The target is steroid Delta-isomerase from Actinomadura.

Target sequence: MPDHVHMKNVLRRYVELFNAGDPAAVADLYADDAVIEDPVGKPPVTGRAAIEEFYTAAMSSGVRLALVGEPRASYADRAAMAFTARLPGLLIEGIEVMTFDEDGRVARMEAFWGPDDFGHPTGE

Starting nanobody: QLQLVESGGGLVQAGGSLRLSCTASGSEDIMGWFRQGPGKEREFVAVIDWDGRYTYYVDSVKGRFTISRDNAKNTLYLQMNSLKSEDTAVYYCAALEGMALAIGYWGKGTRVTVSS

Folding the sequences together gives this model.
Amino acid sequence: MPDHVHMKNVLRRYVELFNAGDPAAVADLYADDAVIEDPVGKPPVTGRAAIEEFYTAAMSSGVRLALVGEPRASYADRAAMAFTARLPGLLIEGIEVMTFDEDGRVARMEAFWGPDDFGHPTGE
Amino acid sequence: QLQLVESGGGLVQAGGSLRLSCTASGSEDIMGWFRQGPGKEREFVAVIDWDGRYTYYVDSVKGRFTISRDNAKNTLYLQMNSLKSEDTAVYYCAALEGMALAIGYWGKGTRVTVSS
């Protein structure tokens, strides 16, 4: 059974593994039949092979993720974080929600960002 | 696999203009331009959403560069006016898939050289 500590730790580990450039390790956080909506409203990515391909493409751009503040969780099976996605000269700000299954794997990930969330990195 | 092919680069005198094109092998929601100058890291230039409603530019090119797209042709454009020597770079087309931005998957970029 996932608890709020586990869920928060998975969000932190997601950011770490993404930045380490290991799409298979990120995909391993997900259930075999998991669903990604990134951003919410675009066609979902479903299943382990497609999720690994999604992260392979994401990492090939050199984008870096960072948490904004700490992950949040409550009494249910979901946790959320605010994050940034950074490239030289570009910052995208978003919110991500992960829903967990009974084994503590990510069953669904929803990322909220849109074209008006583009920004300029501070200190560039 | 998405293929992006850049064209339109060349040699131009400072103050001149060039128009870059990027043909994509498929439809992409968010696309952009990046550049890499001599001895520098690749940097962001401009981005446009799928229907052209939102654009964003790095400060150094605002007012001089215009990003646009023709979705019927799967083609992205960068109109570069009032060119400066600082704009000398290899220019790369990119597509953003989710939080990813595909850069240079299927091309060598297109070189722009601005002479004084």

All structures and binding changes here are computational predictions, not measurements.

## Trial 1: Positions 99, 100 and 101

Problem: The binder's M99 rests on target F83 and W113, and A100 on target A58, while L101 touches target L87 and hydrogen-bonds to S61 through its backbone. What do M99→I, A100→L and L101→A do together?

Solution: The rank is about the same, so the starting design stays. I99 adds target A85 and I92, L100 reaches target Y14 and L65, and both backbones hydrogen-bond to target D38. A101 trades target S61 and L87 for F54 and A58, so gains and losses may cancel.

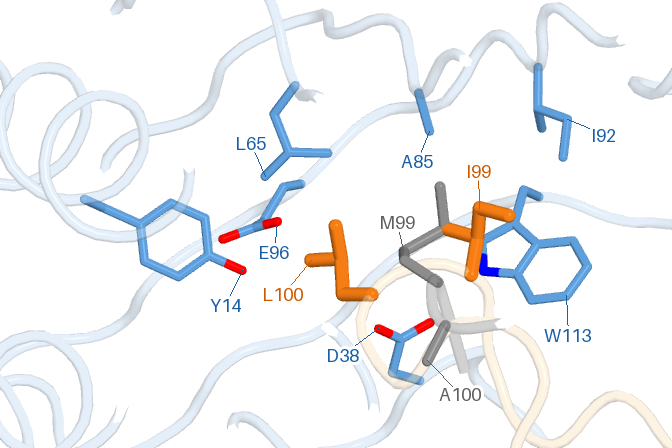
M99→I and A100→L near target Y14, D38, L65 and I92, with old side chains gray, new ones orange and target residues blue. Throughout, dashed lines are the polar contacts of just the one model drawn; some don't hold up in repeat predictions, and the text doesn't count them.

## Trial 2: Positions 56 and 101

Problem: Binder Y56 lies against target L90, F118, G119 and H120, hydrogen-bonding to the H120 backbone. Binder L101 meets target S61 and L87. How do Y56→E and L101→G fare?

Solution: Predicted binding hardly changes, and neither mutation is kept. E56 only grazes target F118 and H120, and G101 brushes target W113. New contacts from binder M99 to target F18, Y55 and A58 may compensate.

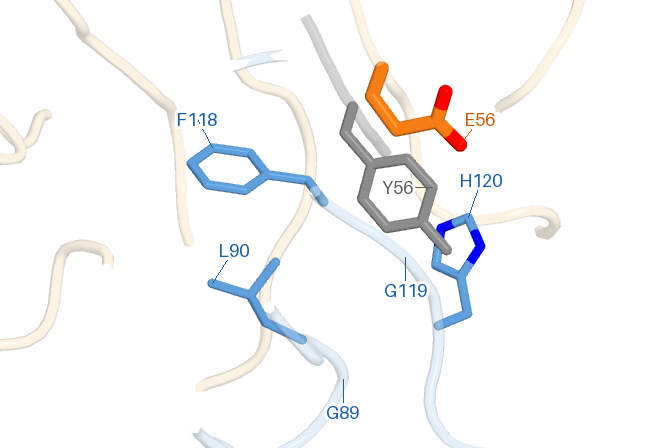
Y56→E beside target L90, F118, G119 and H120.

## Trial 3: Positions 100 and 101

Problem: Binder A100 touches target A58, and its neighbor L101 engages target S61 and L87. What follows from A100→F and L101→T?

Solution: The variant roughly ties with the start, which stays. F100 spreads across target F18, F54, A58, V63 and L65, while T101 meets target F54. Losing leucine's contacts may offset the ring's extra packing.

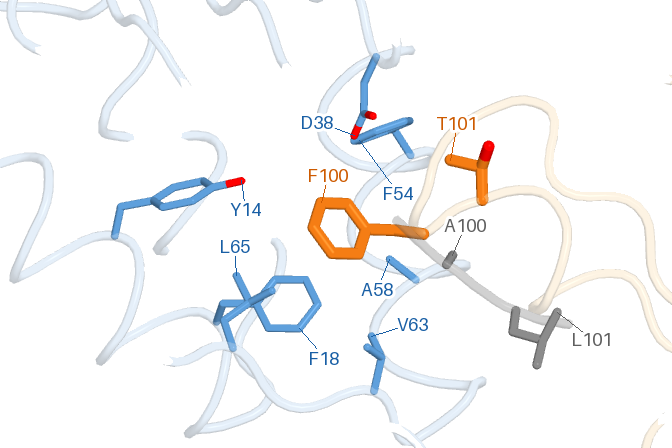
A100→F and L101→T among target F18, F54, A58, V63 and L65.

## Trial 4: Positions 29 and 102

Problem: Binder D29 forms a salt bridge with target K42, while binder A102 has no steady partner. Do D29→E and A102→N matter?

Solution: They make little difference in silico and are dropped. E29 keeps the charge but only skims target K42, and N102 settles against target A57 and A58, perhaps an even trade.

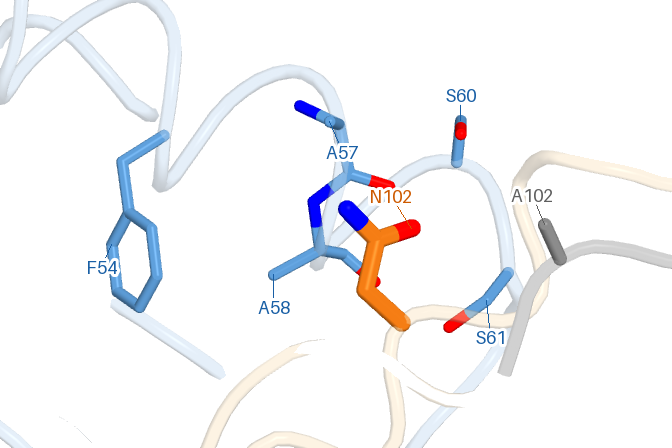
A102→N near target A57 and A58, with the old binder overlaid on the new pose.

## Trial 5: Positions 56 and 99

Problem: Binder Y56 covers target L90 and F118 through H120, and binder M99 leans on target F83 and W113. What happens with Y56→Q and M99→G?

Solution: Expected binding is similar, so the start is retained. Q56 touches target F118 and hydrogen-bonds to its backbone. The binder backbone at G99 and A100 bonds to target D38, possibly making up for the lost hydrophobic surface.

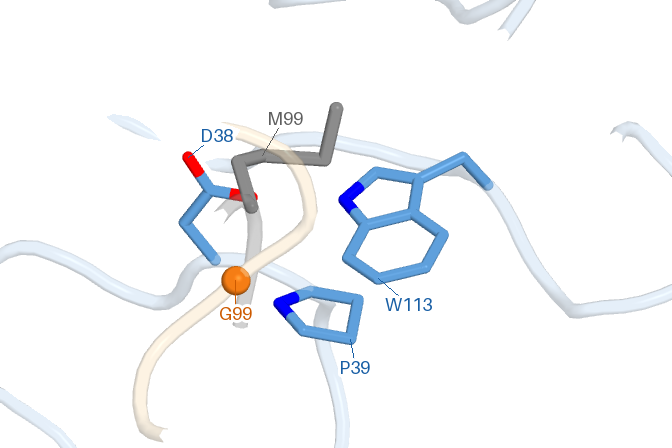
M99→G near target D38, P39 and W113, with the old binder overlaid on the new pose.

## Trial 6: Positions 49 and 56

Problem: Binder D49 touches target P115, and binder Y56 sits against target L90 and F118 through H120. How do D49→F and Y56→W compare?

Solution: The design ranks about level and is not adopted. F49 spans target W113 through P115 and F118, but W56 lacks tyrosine's hydrogen bond and its contact with target L90. The salt bridge to target K42 and a backbone bond to target P88 also disappear, which may cancel the added packing.

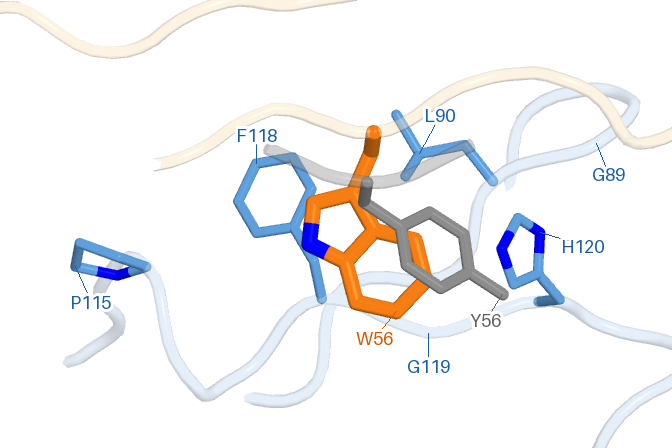
Y56→W beside target L90, F118, G119 and H120.

## Trial 7: Positions 50 and 98

Problem: Binder W50 only brushes target K42, and binder G98 lies loosely by target D38, P39, F54 and W113. What comes of W50→R and G98→S?

Solution: The pair outperforms the start in silico and becomes the best design so far. S98 nestles against target D38 and F54, R50 has no steady contact, and binder D59 gains a hydrogen bond to target H120. Serine may fill a small gap and restrain the loop, though the two mutations' effects cannot be separated.

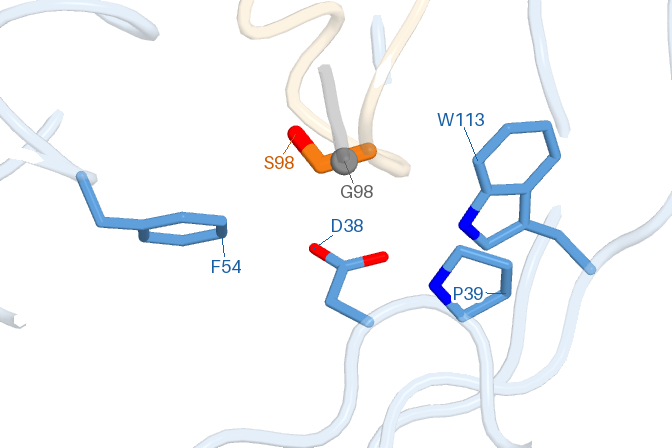
G98→S among target D38, P39, F54 and W113.

## Trial 8: Positions 29 and 54

Problem: Binder D29 pairs with the charge of target K42, and binder Y54 rests on target P115 and D116. What is the effect of D29→G and Y54→D?

Solution: The variant ranks far lower and is discarded. No reliable pose emerges, so its contacts cannot be read. Plausibly, glycine forfeits the salt bridge, while aspartate replaces a ring with a negative charge beside target D116.

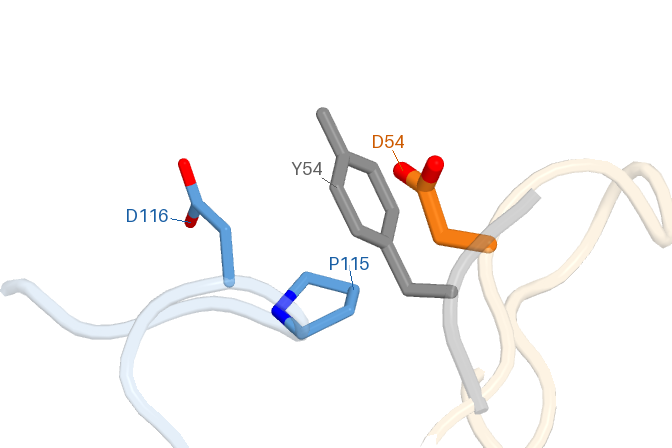
Y54→D beside target P115 and D116.

## Trial 9: Positions 99, 100 and 103

Problem: In the best design so far, M99 lies along target strand residues including F83 and I92, touches W113 and bonds to D38 through its backbone. Binder A100 meets target F18, and binder I103 meets target S61. What about M99→I, A100→L and I103→P?

Solution: This design is expected to be a stronger binder, and all three mutations carry forward. I99 keeps target D38, F83, I92 and W113. L100 fits among target F18, F54, Y55, A58 and L65, its backbone bonding to S61, and P103 touches target A57.

Filling that hydrophobic pocket probably helps, and proline may stiffen the loop. Yet I99 and L100 brought no gain in trial 1, so their context, here including S98, L101 and P103, seems to matter.

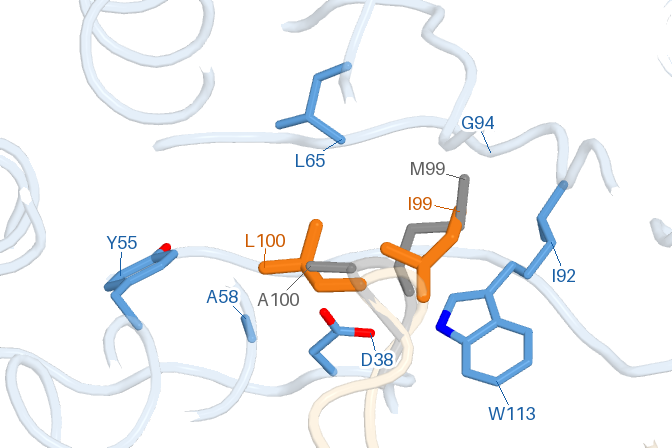
M99→I and A100→L among target D38, Y55, A58, L65, I92 and W113.

## Trial 10: Positions 54 and 98

Problem: Binder Y54 contacts target P115 and D116. Binder S98 touches target F54 and now hydrogen-bonds to D38. Where do Y54→L and S98→G lead?

Solution: The result underperforms in silico and is set aside. L54 keeps the same partners, but G98 only grazes target D38 and W113. The pose shifts and binder I99 loses its bond to target D38, suggesting that serine helps seat the loop.

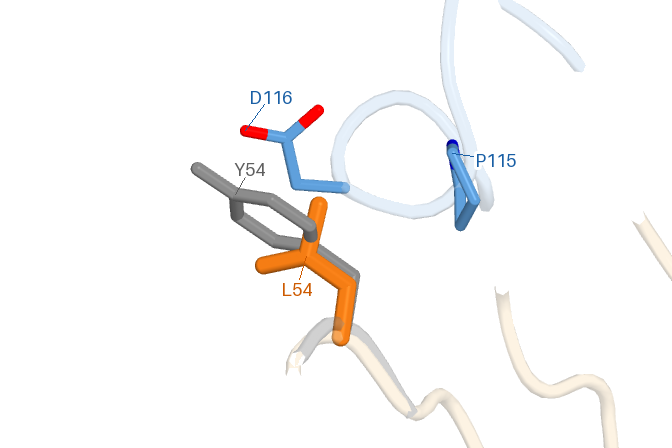
Y54→L by target P115 and D116, with the old binder overlaid on the new pose.

## Trial 11: Positions 99 and 101

Problem: Binder I99 contacts target F83, I92 and W113 and bonds to D38, while binder L101 lies against target V63, L87 and I92. How do I99→F and L101→I perform?

Solution: Weaker binding is predicted, so neither stays. F99 moves to target F54 and L65, I101 loses target I92, and binder L100 lets go of target F18, Y55 and S61. The ring may be too bulky for isoleucine's site, displacing its neighbors.

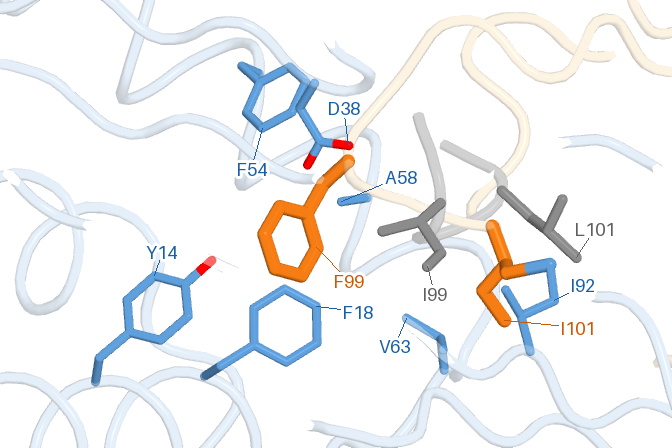
I99→F and L101→I near target F54, V63 and I92, with the old binder overlaid on the new pose.

## Trial 12: Positions 56 and 100

Problem: Binder Y56 touches target L90 and F118 and now hydrogen-bonds to G119 and H120. Binder L100 occupies the pocket around target F18, F54 and Y55. What do Y56→Q and L100→W bring?

Solution: The design ranks lower and is dropped. Q56 retains only a hydrogen bond to target H120. W100 gains target V63 but loses Y55 and S61, and binder S98 and I99 lose their bonds to target D38. Tryptophan may crowd the loop, though the missing tyrosine could also contribute.

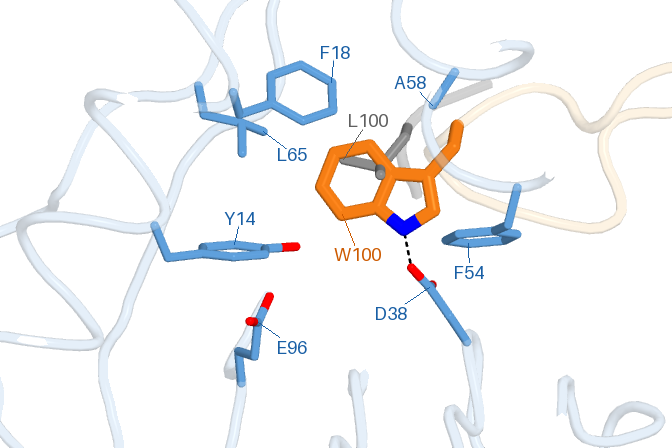
L100→W among target F18, D38, F54, A58 and L65.

## Trial 13: Positions 56 and 98

Problem: Binder Y56 holds target L90 and F118 through H120, while binder S98 meets target D38 and F54. How does the design respond to Y56→H and S98→V?

Solution: It is expected to be a weaker binder and is not kept. H56 preserves much of tyrosine's footprint, but V98 finds no steady partner. The pose moves, and binder I99 loses target D38 and F83. Valine, branched and lacking a hydroxyl, may fit poorly beside the target's aspartate.

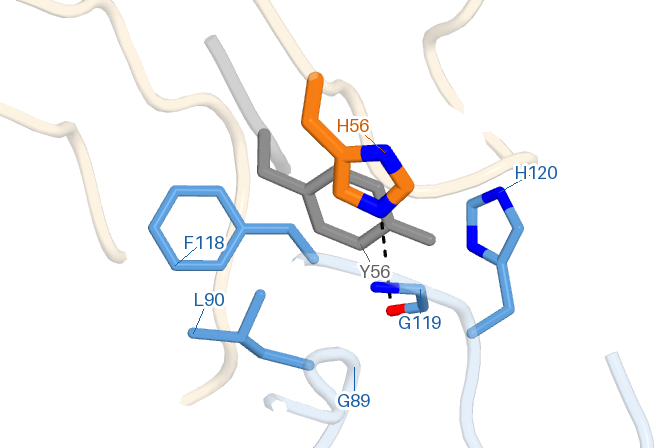
Y56→H beside target L90, F118, G119 and H120.

## Trial 14: Positions 98 and 100

Problem: Binder S98 hydrogen-bonds to target D38, and binder L100 sits among target F18, F54, Y55, A58 and L65. What results from S98→K and L100→D?

Solution: The charged pair underperforms in silico and is rejected. K98 makes no lasting contact, D100 merely skims target A57 and A58, and binder L101 loses target V63 and I92. The cost of burying charge likely keeps the loop out of this mostly hydrophobic pocket.

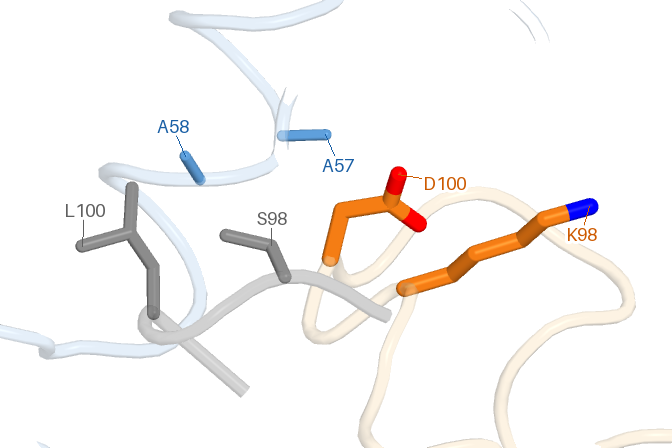
L100→D and S98→K with target A57 and A58, the old binder overlaid on the new pose.

## Trial 15: Positions 30 and 102

Problem: Binder I30 leans on target W113, and binder A102 on target A57 and A58. What changes with I30→D and A102→R?

Solution: The rank falls, and both are left behind. D30 takes over the salt bridge to target K42 from binder D29 and gives up target W113. R102 adds target F54. One salt bridge simply replaces another, so the lost hydrophobic contact, or arginine's charge near a nonpolar ring, may explain the drop.

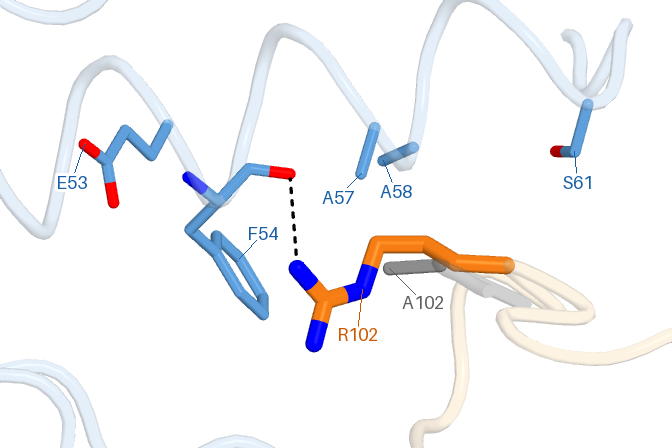
A102→R near target E53, F54, A57 and A58.

## Trial 16: Positions 28 and 96

Problem: Neither E28 nor L96 of the binder touches the target consistently. What do E28→T and L96→I do?

Solution: The variant ranks higher and becomes the best design so far. I96 reaches target F118, while T28 still has no steady partner. Binder E43 gains target P88, and binder F44 regains target G89 and its backbone bond to P88. Isoleucine's shape may improve the fit, but removing the charge at position 28 could matter too.

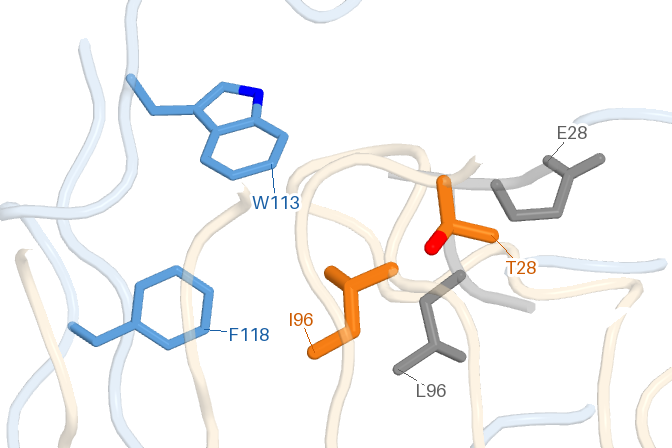
L96→I and E28→T, shown with target W113 and F118.

## Trial 17: Positions 56 and 98

Problem: Binder Y56 contacts target L90 and F118 and hydrogen-bonds to G119 and H120. Binder S98 now rests on target F54. How do Y56→Q and S98→H turn out?

Solution: Much weaker binding is predicted, and neither is adopted. Q56 scarcely reaches target F118, while H98 keeps target F54 and bonds to the D38 backbone. Contacts with target P88 and G89 are lost elsewhere. Since Y56→Q was tolerated in trial 5, either tyrosine matters more in this design or histidine's bulk is costly.

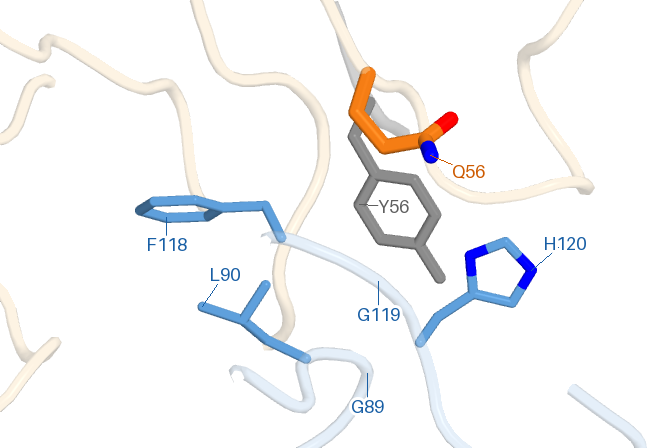
Y56→Q beside target L90, F118, G119 and H120.

## Trial 18: Positions 98 and 103

Problem: Binder S98 touches target F54, and binder P103 lightly brushes target A57 and S61. Where do S98→V and P103→T leave the design?

Solution: It ranks far lower, so both are discarded. Neither new residue holds a steady contact, binder I30 loses target W113, and binder I99 loses its bond to target D38. These losses echo trial 13 and suggest valine unsettles the loop, although removing proline's rigidity may add to the damage.

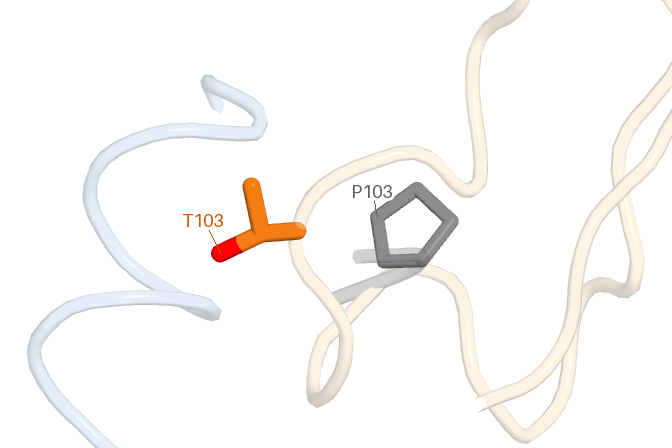
P103→T with the old binder overlaid on the new pose and no target residue close enough to draw.

## The resulting design

The best design overall comes from trial 16 and carries E28→T, W50→R, L96→I, G98→S, M99→I, A100→L and I103→P. It ranks far higher than the start, and its interface is predicted with moderate confidence.

Final sequence: QLQLVESGGGLVQAGGSLRLSCTASGSTDIMGWFRQGPGKEREFVAVIDRDGRYTYYVDSVKGRFTISRDNAKNTLYLQMNSLKSEDTAVYYCAAIESILLAPGYWGKGTRVTVSS

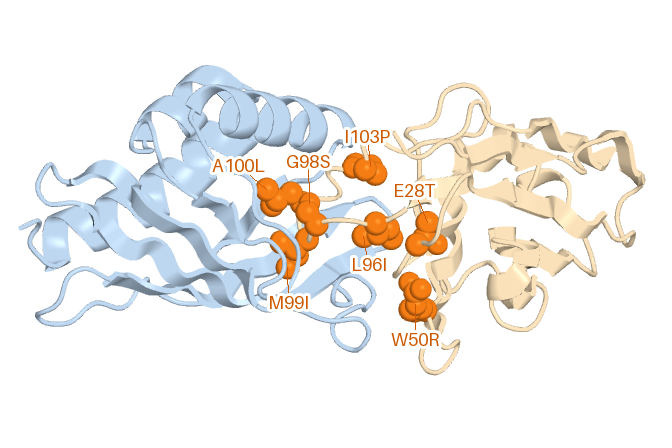
The final complex, with the target pale blue, the binder pale orange and side chains that differ from the start as orange spheres.

## What this target wants

The predictions favor medium-sized hydrophobic side chains at binder positions 99 to 101. I99 meets target F83, I92 and W113, L100 fills the pocket of target F18, F54, Y55, A58 and L65, and L101 covers target V63, L87 and I92. Their backbones hydrogen-bond to target D38 or S61. Small, polar serine is favored at 98, and the best design flanks this stretch with I96 and P103.

Around that core, the favored design keeps binder Y54 on target P115 and D116, Y56 along target F118 through H120, and F44 against target P88 through L90. Hydrophobic I30 meets target W113, and acidic D29 pairs with target K42.

Mutations always came in groups, so individual preferences remain inferences. With that caution, the predictions favor avoiding large rings at 99 or 100 once the pocket is filled, aspartate at 30, 54 or 100, and replacements for S98. Y56 could be exchanged early without penalty, but every later design lacking it ranked lower, so the predictions favor keeping it.